# Reading a Binding Surface, One Mutation at a Time

What does a small protein meet when it settles on this target, a PsbP C-terminal domain-containing protein from unclassified Bacillota? It meets a mixed surface: strands carrying aromatic and greasy side chains, loops with exposed backbone, and acidic residues close by. The binder is a 68-residue minibinder. Structures and outcomes alike are computed predictions, judged at the interface; nothing here is measured.

The target's sequence: MKRILIGWMAALSALLCACSAQTVWETVDGGCVPAEGGAAYAIRIALPQDAVEEVFAERGARQIYTQPGGGYEITTEILDAAPAAAIVRRLSGFDASALHVYKSGGKDRPVWQFAWYAASDEGGRMYRCKVISDGSYCYALTVSVPEGAGTSYDTMLTEVFSSMELQPV

The starting binder's sequence: MKELKVKIEGKEYDFDELLELLKKTSKNAAEWLKRKKDNINDETLKDIKAFVRSVKVLFSEDVEAKLE

In silico complex, binder last:
Amino acid sequence: MKRILIGWMAALSALLCACSAQTVWETVDGGCVPAEGGAAYAIRIALPQDAVEEVFAERGARQIYTQPGGGYEITTEILDAAPAAAIVRRLSGFDASALHVYKSGGKDRPVWQFAWYAASDEGGRMYRCKVISDGSYCYALTVSVPEGAGTSYDTMLTEVFSSMELQPV
Amino acid sequence: MKELKVKIEGKEYDFDELLELLKKTSKNAAEWLKRKKDNINDETLKDIKAFVRSVKVLFSEDVEAKLE
Repeated sequence: MKRILIGWMAALSALLCACSAQTVWETVDGGCVPAEGGAAYAIRIALPQDAVEEVFAERGARQIYTQPGGGYEITTEILDAAPAAAIVRRLSGFDASALHVYKSGGKDRPVWQFAWYAASDEGGRMYRCKVISDGSYCYALTVSVPEGAGTSYDTMLTEVFSSMELQPV
Repeated sequence: MKELKVKIEGKEYDFDELLELLKKTSKNAAEWLKRKKDNINDETLKDIKAFVRSVKVLFSEDVEAKLE
């Protein structure tokens, strides 16, 4: 039933009328919150319905969500501000010169986006990252998928990254 | 057997042309593609398409911002 609400069959069922409440489902929200006395914003994202939050003894400025069965991994984290090159190196393990780092946003709210491949003993993964800086902190969203997944995650990637929002605390 | 063809913004690239494009934009992606040279098939094609799309989405967001 929940899968049906994302299908455009609901649009064909627009004959349901003014109630449309039938398709009003809370988005499964994710993200992370800053430590007390820290950053001014929390990160909020929309999660895929099958996301499982990694449970930690203490919740903090970093949250990880995984797909059962070894699929995607979604991480949100709040970091001390640093130059773009340092943040790219910290998050990806690569020099910024080895990646295509797309920079946008204004002087007060720079945005950095980059993607990379990295292998481990468990296999290769494709990574995509978006960072928003407020001058004092960096707010990062990183999503990875296993090599070999093909285009299976393209829609999920688009939806998760477009949902990224900084919410005042 | 089958030759790789990837179309990006209306331009078609074979393997060597795509590799040269990635060397200019992301050495990390270029090295990944280079490793696929002797294993181009339907499975790796999907990965190439998806990863190039990730890089292209970053470029497309760039291009889209300029057009508006």

On the target, W116, Y117 and M126 form the greasy patch on the strands. The binder's F51, in helix 3, lies against all three, and its W32, in helix 2, reaches Y117 and M126. The loop from E147 to T151 faces the binder's D47, K46 and A50, while H100 sits near the binder's T25 and S26. The target's acidic D154 pairs with the binder's R53. Each step changes the current lead, which at first is the starting design.

## 1. Histidine at position 53

Suppose R53->H were introduced into the binder. What would happen to its binding? Probably little change at all, by prediction, and the lead stays as it is. In helix 3, R53 forms a salt bridge with the target's D154; H53 makes no steady contact with the target. The modelled binding survives that loss, which suggests that this charge pair adds little on its own.

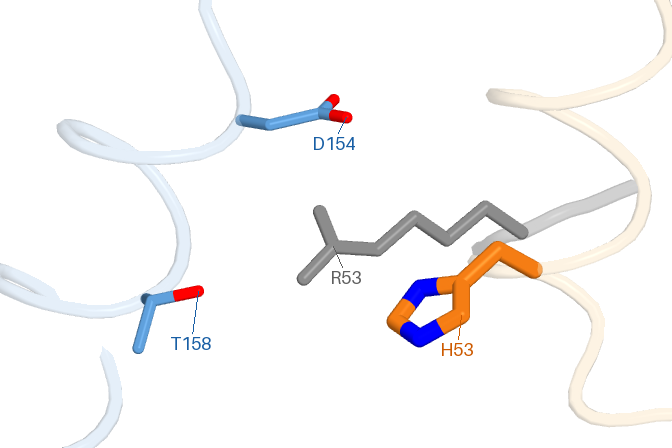
Close-up of R53->H with the target's D154 and T158; the old side chain is gray, the new one orange and the target's residues blue. Only one of the repeated predictions is pictured each time, with dashes for its possible hydrogen bonds; only those that persist from model to model count as bonds in the text.

## 2. Isoleucine at position 51

How would you classify the effect of F51->I on interface affinity: enhancing, neutral or detrimental? Detrimental, and by a large predicted margin, so F51 stays. The phenylalanine touches W116, Y117 and M126 on the target, whereas isoleucine keeps only M126. The binder's D47 gains contact with M126, but that doesn't rescue the design. Isoleucine is greasy too, so the likely shortfall is the flat aromatic ring.

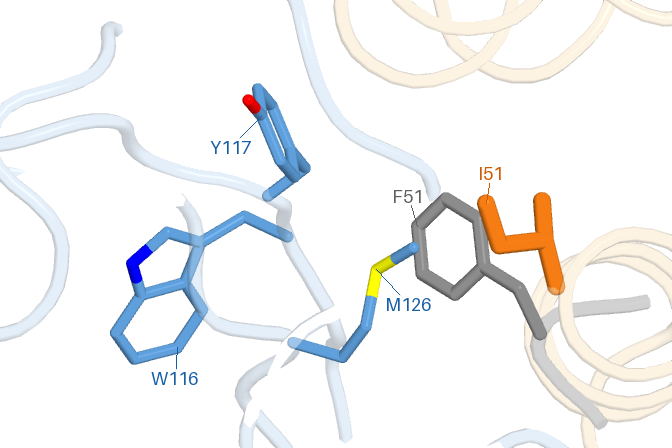
Close-up of F51->I beside the target's W116, Y117 and M126.

## 3. Two larger rings, at positions 47 and 58

Is the D47->Y + L58->F variant an improvement over the current lead? No, it's a large step backward in the predictions, and neither mutation is kept. D47, in helix 3, uses its side chain to hydrogen-bond the backbone of the target's G148, A149 and G150. L58, in a loop, rests against Q113 and F114. Neither new side chain can be placed reliably, so the cause remains open, as does each mutation's share of it.

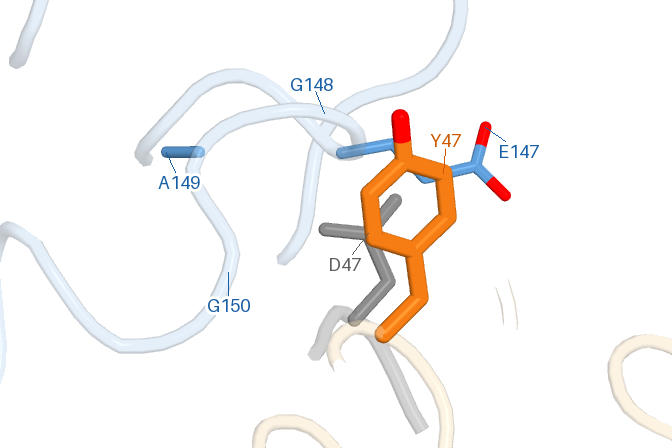
Close-up of D47->Y near the target's E147, G148, A149 and G150.

## 4. Leucine at position 56

Estimate whether K56->L improves, impairs or maintains binding. It likely improves it, and the predicted gain is large, so L56 is carried forward in a new lead. K56, near the end of helix 3, has no steady contact with the target, and L56 makes only a faint one, with H100. A greasy side chain may suit this spot better than a charged one, but the contacts alone don't account for so large a gain.

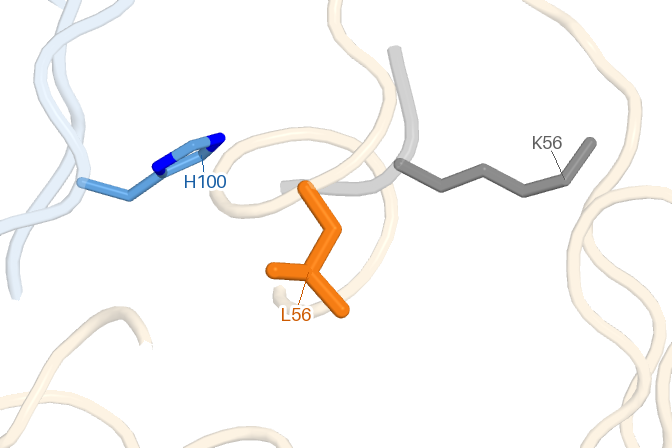
Close-up of K56->L and the target's H100.

## 5. Threonine at 47, methionine at 51

Choose one label for D47->T + F51->M: beneficial, detrimental or neutral. Detrimental, strongly so by prediction, and the lead is unchanged. D47 loses its side-chain hydrogen bonds to the backbone of G148 and G150, and T47 touches E147 instead. M51 keeps Y117 and M126 but gives up W116. The whole binder also shifts in the model, with W32 losing M126 and A50 losing T151. Weaker polar and aromatic contacts may both contribute, but the pair can't be separated.

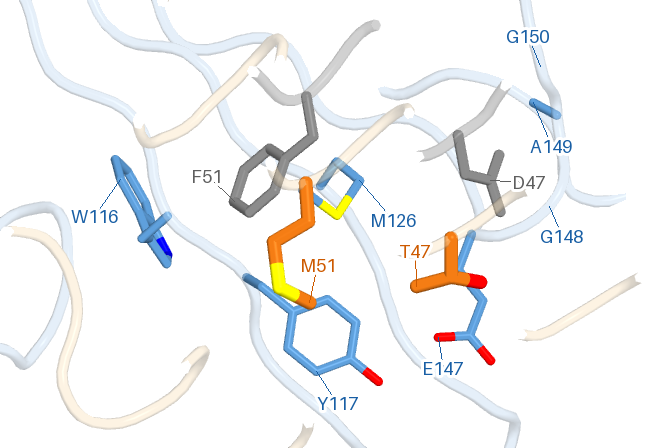
Close-up of D47->T + F51->M with the target's W116, Y117, M126, E147, G148, A149 and G150.

## 6. Proline at position 27

Suppose K27->P were introduced. Would binding change? Hardly, according to the prediction, and K27 remains in the lead. At the start of helix 2, K27 shares a backbone-to-backbone hydrogen bond with the target's A98 and also lies against it. P27 loses the bond but keeps the contact. That remaining contact may be enough here, and the lysine's charge seems to matter little.

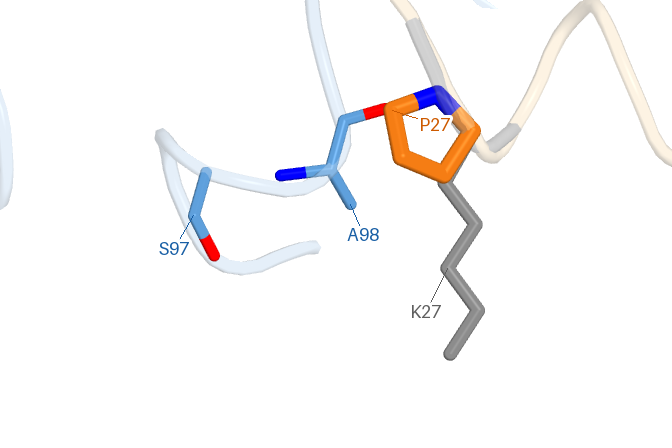
Close-up of K27->P with the target's S97 and A98.

## 7. Glutamine at 47, alanine at 58

How would you classify D47->Q + L58->A for its effect on affinity? Neutral: the predicted binding is about level with the lead, which doesn't change. Q47 trades the hydrogen bonds to the backbone of G148 and G150 for contact with E147. A58 keeps Y102 but loses Q113. Glutamine carries no charge, so it may ease the repulsion between D47 and the target's acidic E147, offsetting the lost bonds. With two mutations together, that remains a guess.

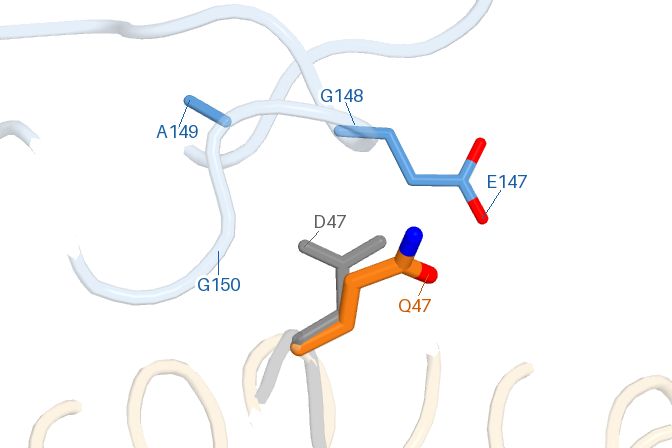
Close-up of D47->Q near the target's E147, G148, A149 and G150.

## 8. Leucine at 51, glutamate at 53

Is the F51->L + R53->E variant better than the current lead at binding the target? No, it's predicted to be far worse, and both residues stay as they were. L51 holds on to M126 but loses W116 and Y117. E53 replaces a salt bridge with a like charge close to D154, and A50 loses T151. Lost aromatic contact and charge repulsion both plausibly hurt, in unknown proportions.

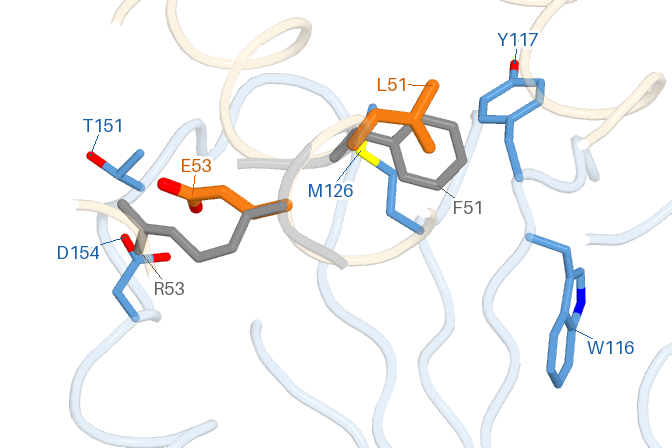
Close-up of F51->L + R53->E with the target's W116, Y117, M126, T151 and D154.

## 9. Threonine at position 26

Estimate whether S26->T improves, impairs or maintains binding. It likely impairs it, by a large predicted margin, so S26 stays. This residue sits in the loop before helix 2, against the target's L99, and threonine keeps that contact. The losses appear elsewhere: K46 leaves G150, and A50 leaves T151. Threonine's extra bulk may disturb how the binder sits, though the local contacts don't show it.

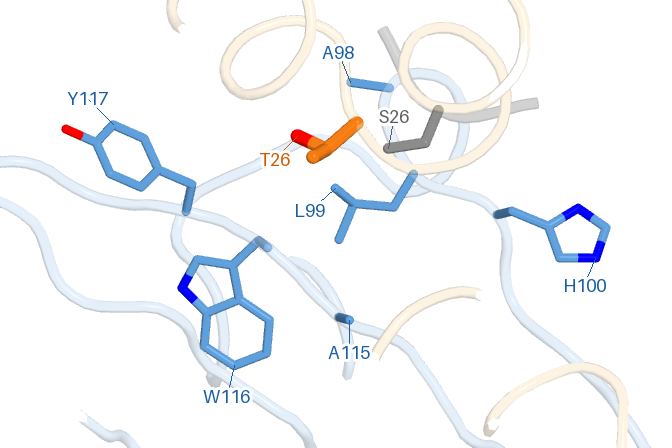
Close-up of S26->T with the target's A98, L99, H100, A115, W116 and Y117.

## 10. Valine at 54, tryptophan at 55

Which label fits S54->V + V55->W: beneficial, detrimental or neutral? Detrimental, with a large predicted drop, and the lead is retained. Both positions lie in helix 3 and at first make only slight contact with the target. V54 now rests against R128 and W55 against A115. S26 and R35 gain contacts too, yet K46 loses G150 and F51 loses W116. The added bulk may cost more at the established contacts than it brings, but the two mutations can't be told apart.

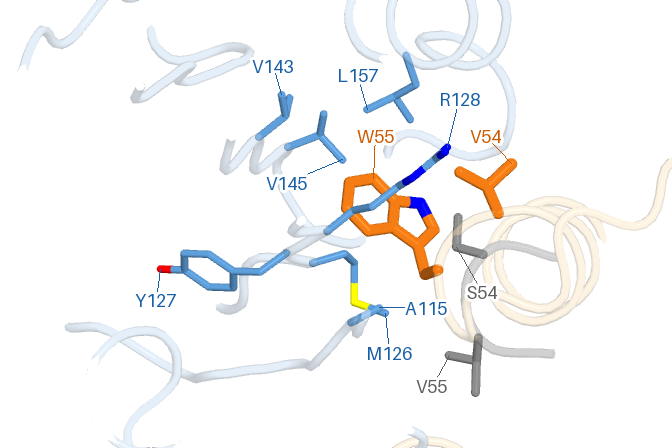
Close-up of S54->V + V55->W, with the old binder laid onto the new pose and the target's A115, M126, Y127, R128, V143, V145 and L157.

## 11. Histidine at 46, tryptophan at 51

Suppose K46->H + F51->W were introduced together. What would binding do? It would probably weaken, plainly though not drastically in the prediction, so the lead holds. H46 keeps its contact with G150. W51 keeps all three of phenylalanine's partners, W116, Y117 and M126, and adds A115. But K27 loses A98 and A50 loses T151. Tryptophan is aromatic but larger, so its size may be one problem; histidine's share is unknown.

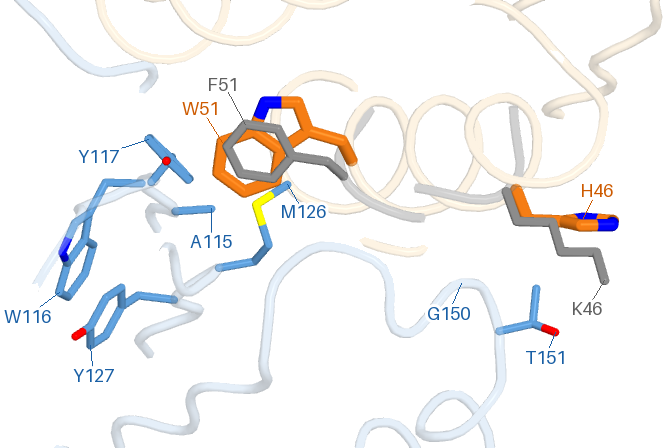
Close-up of K46->H + F51->W with the target's A115, W116, Y117, M126, Y127, G150 and T151.

## 12. Tyrosines at 32 and 55

How would W32->Y + V55->Y be classified: enhancing, neutral or detrimental? Detrimental, and heavily so by prediction; neither mutation is adopted. W32 touches Y117 and M126 and hydrogen-bonds E147, while Y32 keeps only Y117. Y55 gains contact with H100, but T25 loses its backbone-to-backbone bond there and A50 loses T151. Tyrosine's smaller ring system may cover less of the greasy patch, though V55->Y could be to blame as well.

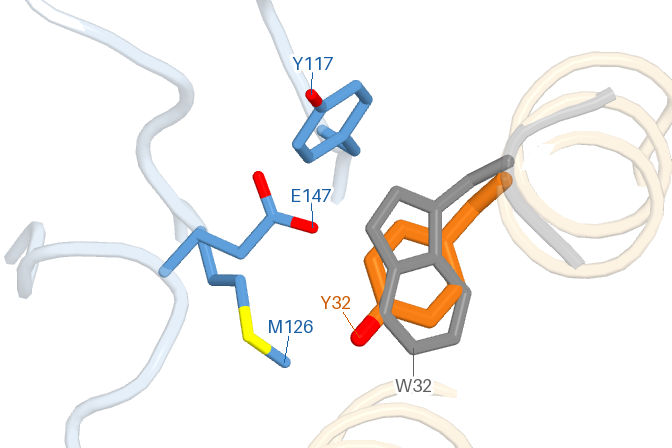
Close-up of W32->Y with the target's Y117, M126 and E147.

## 13. Tyrosine at 53, proline at 59

Is the R53->Y + F59->P variant an improvement over the current lead? Yes, a plain predicted improvement, and both mutations are carried forward. Y53 swaps the salt bridge with D154 for a hydrogen bond and direct contact. Position 59, in a loop, has no steady target contact before or after. Elsewhere K49 gains T151 and V57 gains Y102, while A50 loses T151. Tyrosine can offer both polarity and an aromatic surface, but the gain can't be assigned to either mutation.

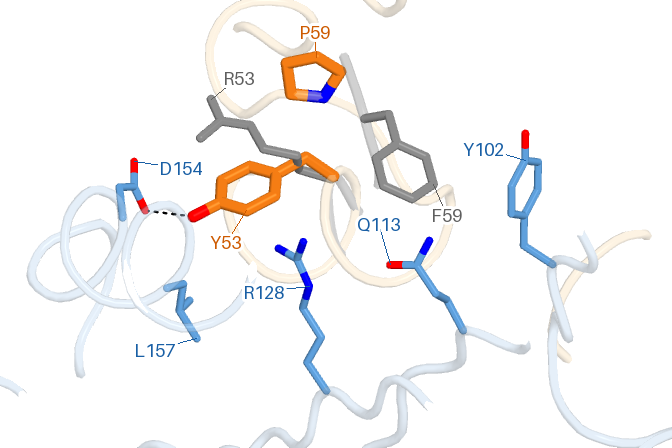
Close-up of R53->Y + F59->P with the target's Y102, Q113, R128, D154 and L157.

## 14. Arginine at 36, asparagine at 51

Estimate what K36->R + F51->N does to binding: improve, impair or maintain? It likely impairs it, with a large predicted loss, and the lead stands. K36, in helix 2, forms a salt bridge with E147; R36 keeps the positive charge but finds no steady partner. N51 loses W116, Y117 and M126, leaving only a slight touch on L99, and the binder shifts. A small polar side chain is a likely poor match for a greasy patch, though arginine may share the blame.

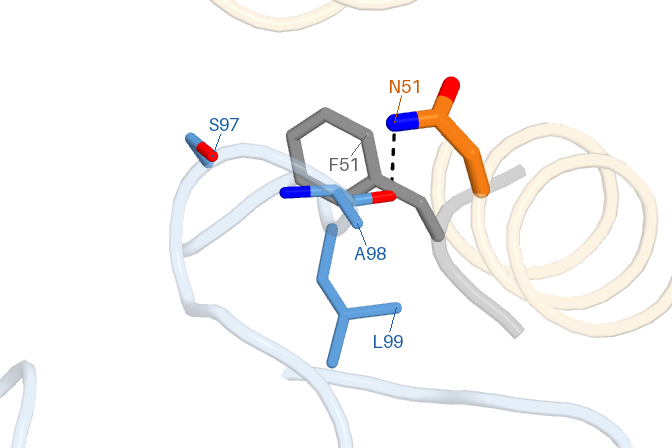
Close-up of F51->N, with the old binder laid onto the new pose and the target's S97, A98 and L99.

## 15. Isoleucine at 51, in the new lead

Choose a label for F51->I now that the rest of the binder has changed: beneficial, detrimental or neutral? Detrimental again, though the predicted loss is less severe than before, and F51 is kept. Isoleucine once more holds M126 and gives up W116 and Y117. This time E43 gains contact with G148. The same inference applies: a greasy side chain without a ring seems a poor replacement here.

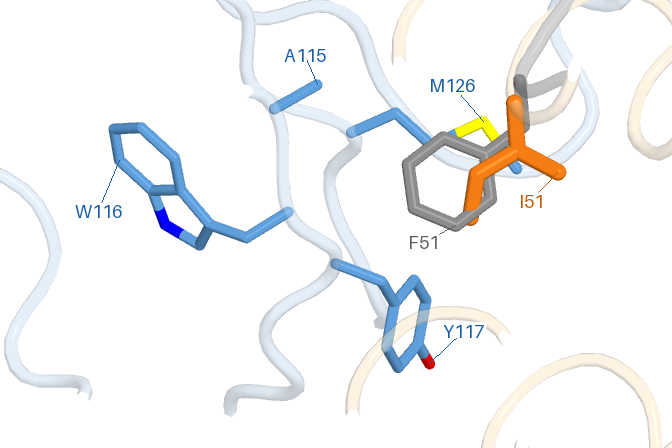
Close-up of F51->I in the later lead, with the target's A115, W116, Y117 and M126.

## 16. Isoleucine at position 53

Suppose Y53->I were introduced into the current lead. What would happen? Probably very little, by prediction, so Y53 stays. I53 loses both the hydrogen bond and the contact with D154, and K49 loses T151. Since the modelled binding holds up anyway, tyrosine's polar contact is probably not essential.

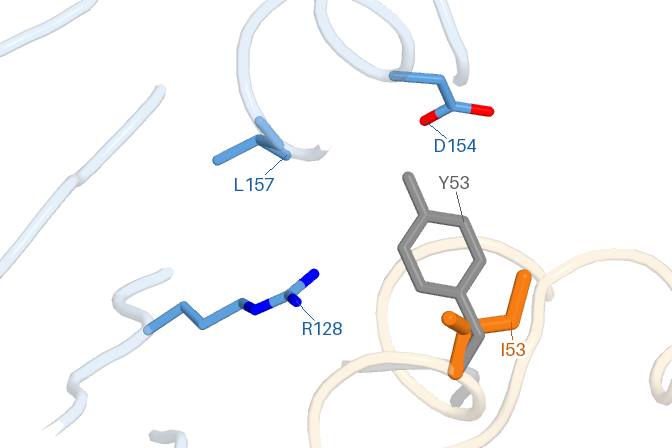
Close-up of Y53->I with the target's R128, D154 and L157.

## 17. Lysine at 26, leucine at 49

Would S26->K + K49->L count as an improvement over the current lead? No, it's a large predicted step backward, and the lead is unchanged. S26 starts against L99, and K49 against T151. Neither replacement can be placed with confidence, so the contacts give no firm reason. A long, charged side chain may fit poorly beside greasy L99, but the leucine could matter just as much.

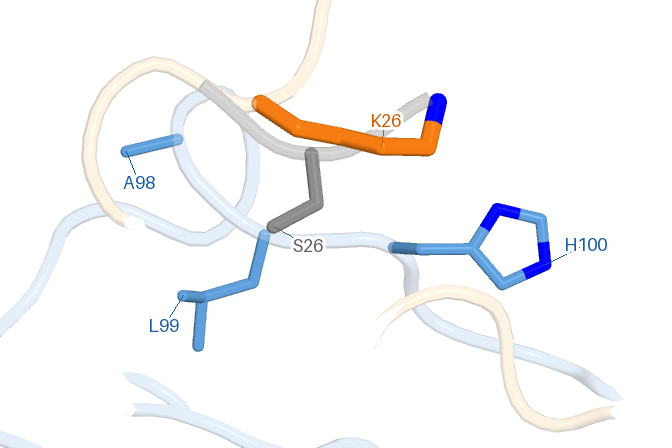
Close-up of S26->K with the target's A98, L99 and H100.

## The design that leads at the end

The overall best carries K56->L, R53->Y and F59->P, and is predicted to bind far better than the starting design: MKELKVKIEGKEYDFDELLELLKKTSKNAAEWLKRKKDNINDETLKDIKAFVYSVLVLPSEDVEAKLE

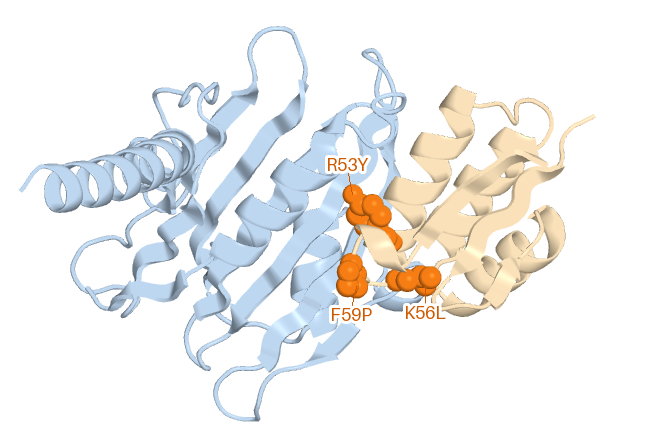
The whole final complex, with the target pale blue, the binder pale orange and the side chains that differ from the start shown as orange spheres.

## What this target wants from a binder

Which positions carry the interface? The clearest is 51, facing the target's W116, Y117 and M126. The predictions favor phenylalanine: isoleucine loses out twice on its own, and leucine, methionine, asparagine and tryptophan all fall short in company with other mutations. The advice is an aromatic ring of that size, not merely something greasy.

Position 26, beside L99, favors small serine. Threonine alone is costly, and lysine fares badly in a pair. W32 and K36 make sensible contacts with the greasy patch and E147, but each was changed only alongside another mutation, so keeping them is a cautious preference.

Position 56 favors leucine over lysine, even though its contacts explain little. Position 53 is tolerant: histidine matches arginine, and isoleucine matches tyrosine. Glutamate is best avoided near acidic D154, though its only test came with a change at 51. Position 27 accepts proline.

At 47, the hydrogen bonds to the loop backbone look useful but not indispensable, since glutamine holds level when paired with L58->A. Tyrosine and threonine do badly there, again in pairs. Large rings at 55 also accompany losses, so bulk there deserves suspicion rather than a firm ban.

The broad lesson is to keep the ring that fits the greasy patch, avoid crowding the loop at 26, and not assume that every visible contact is worth protecting.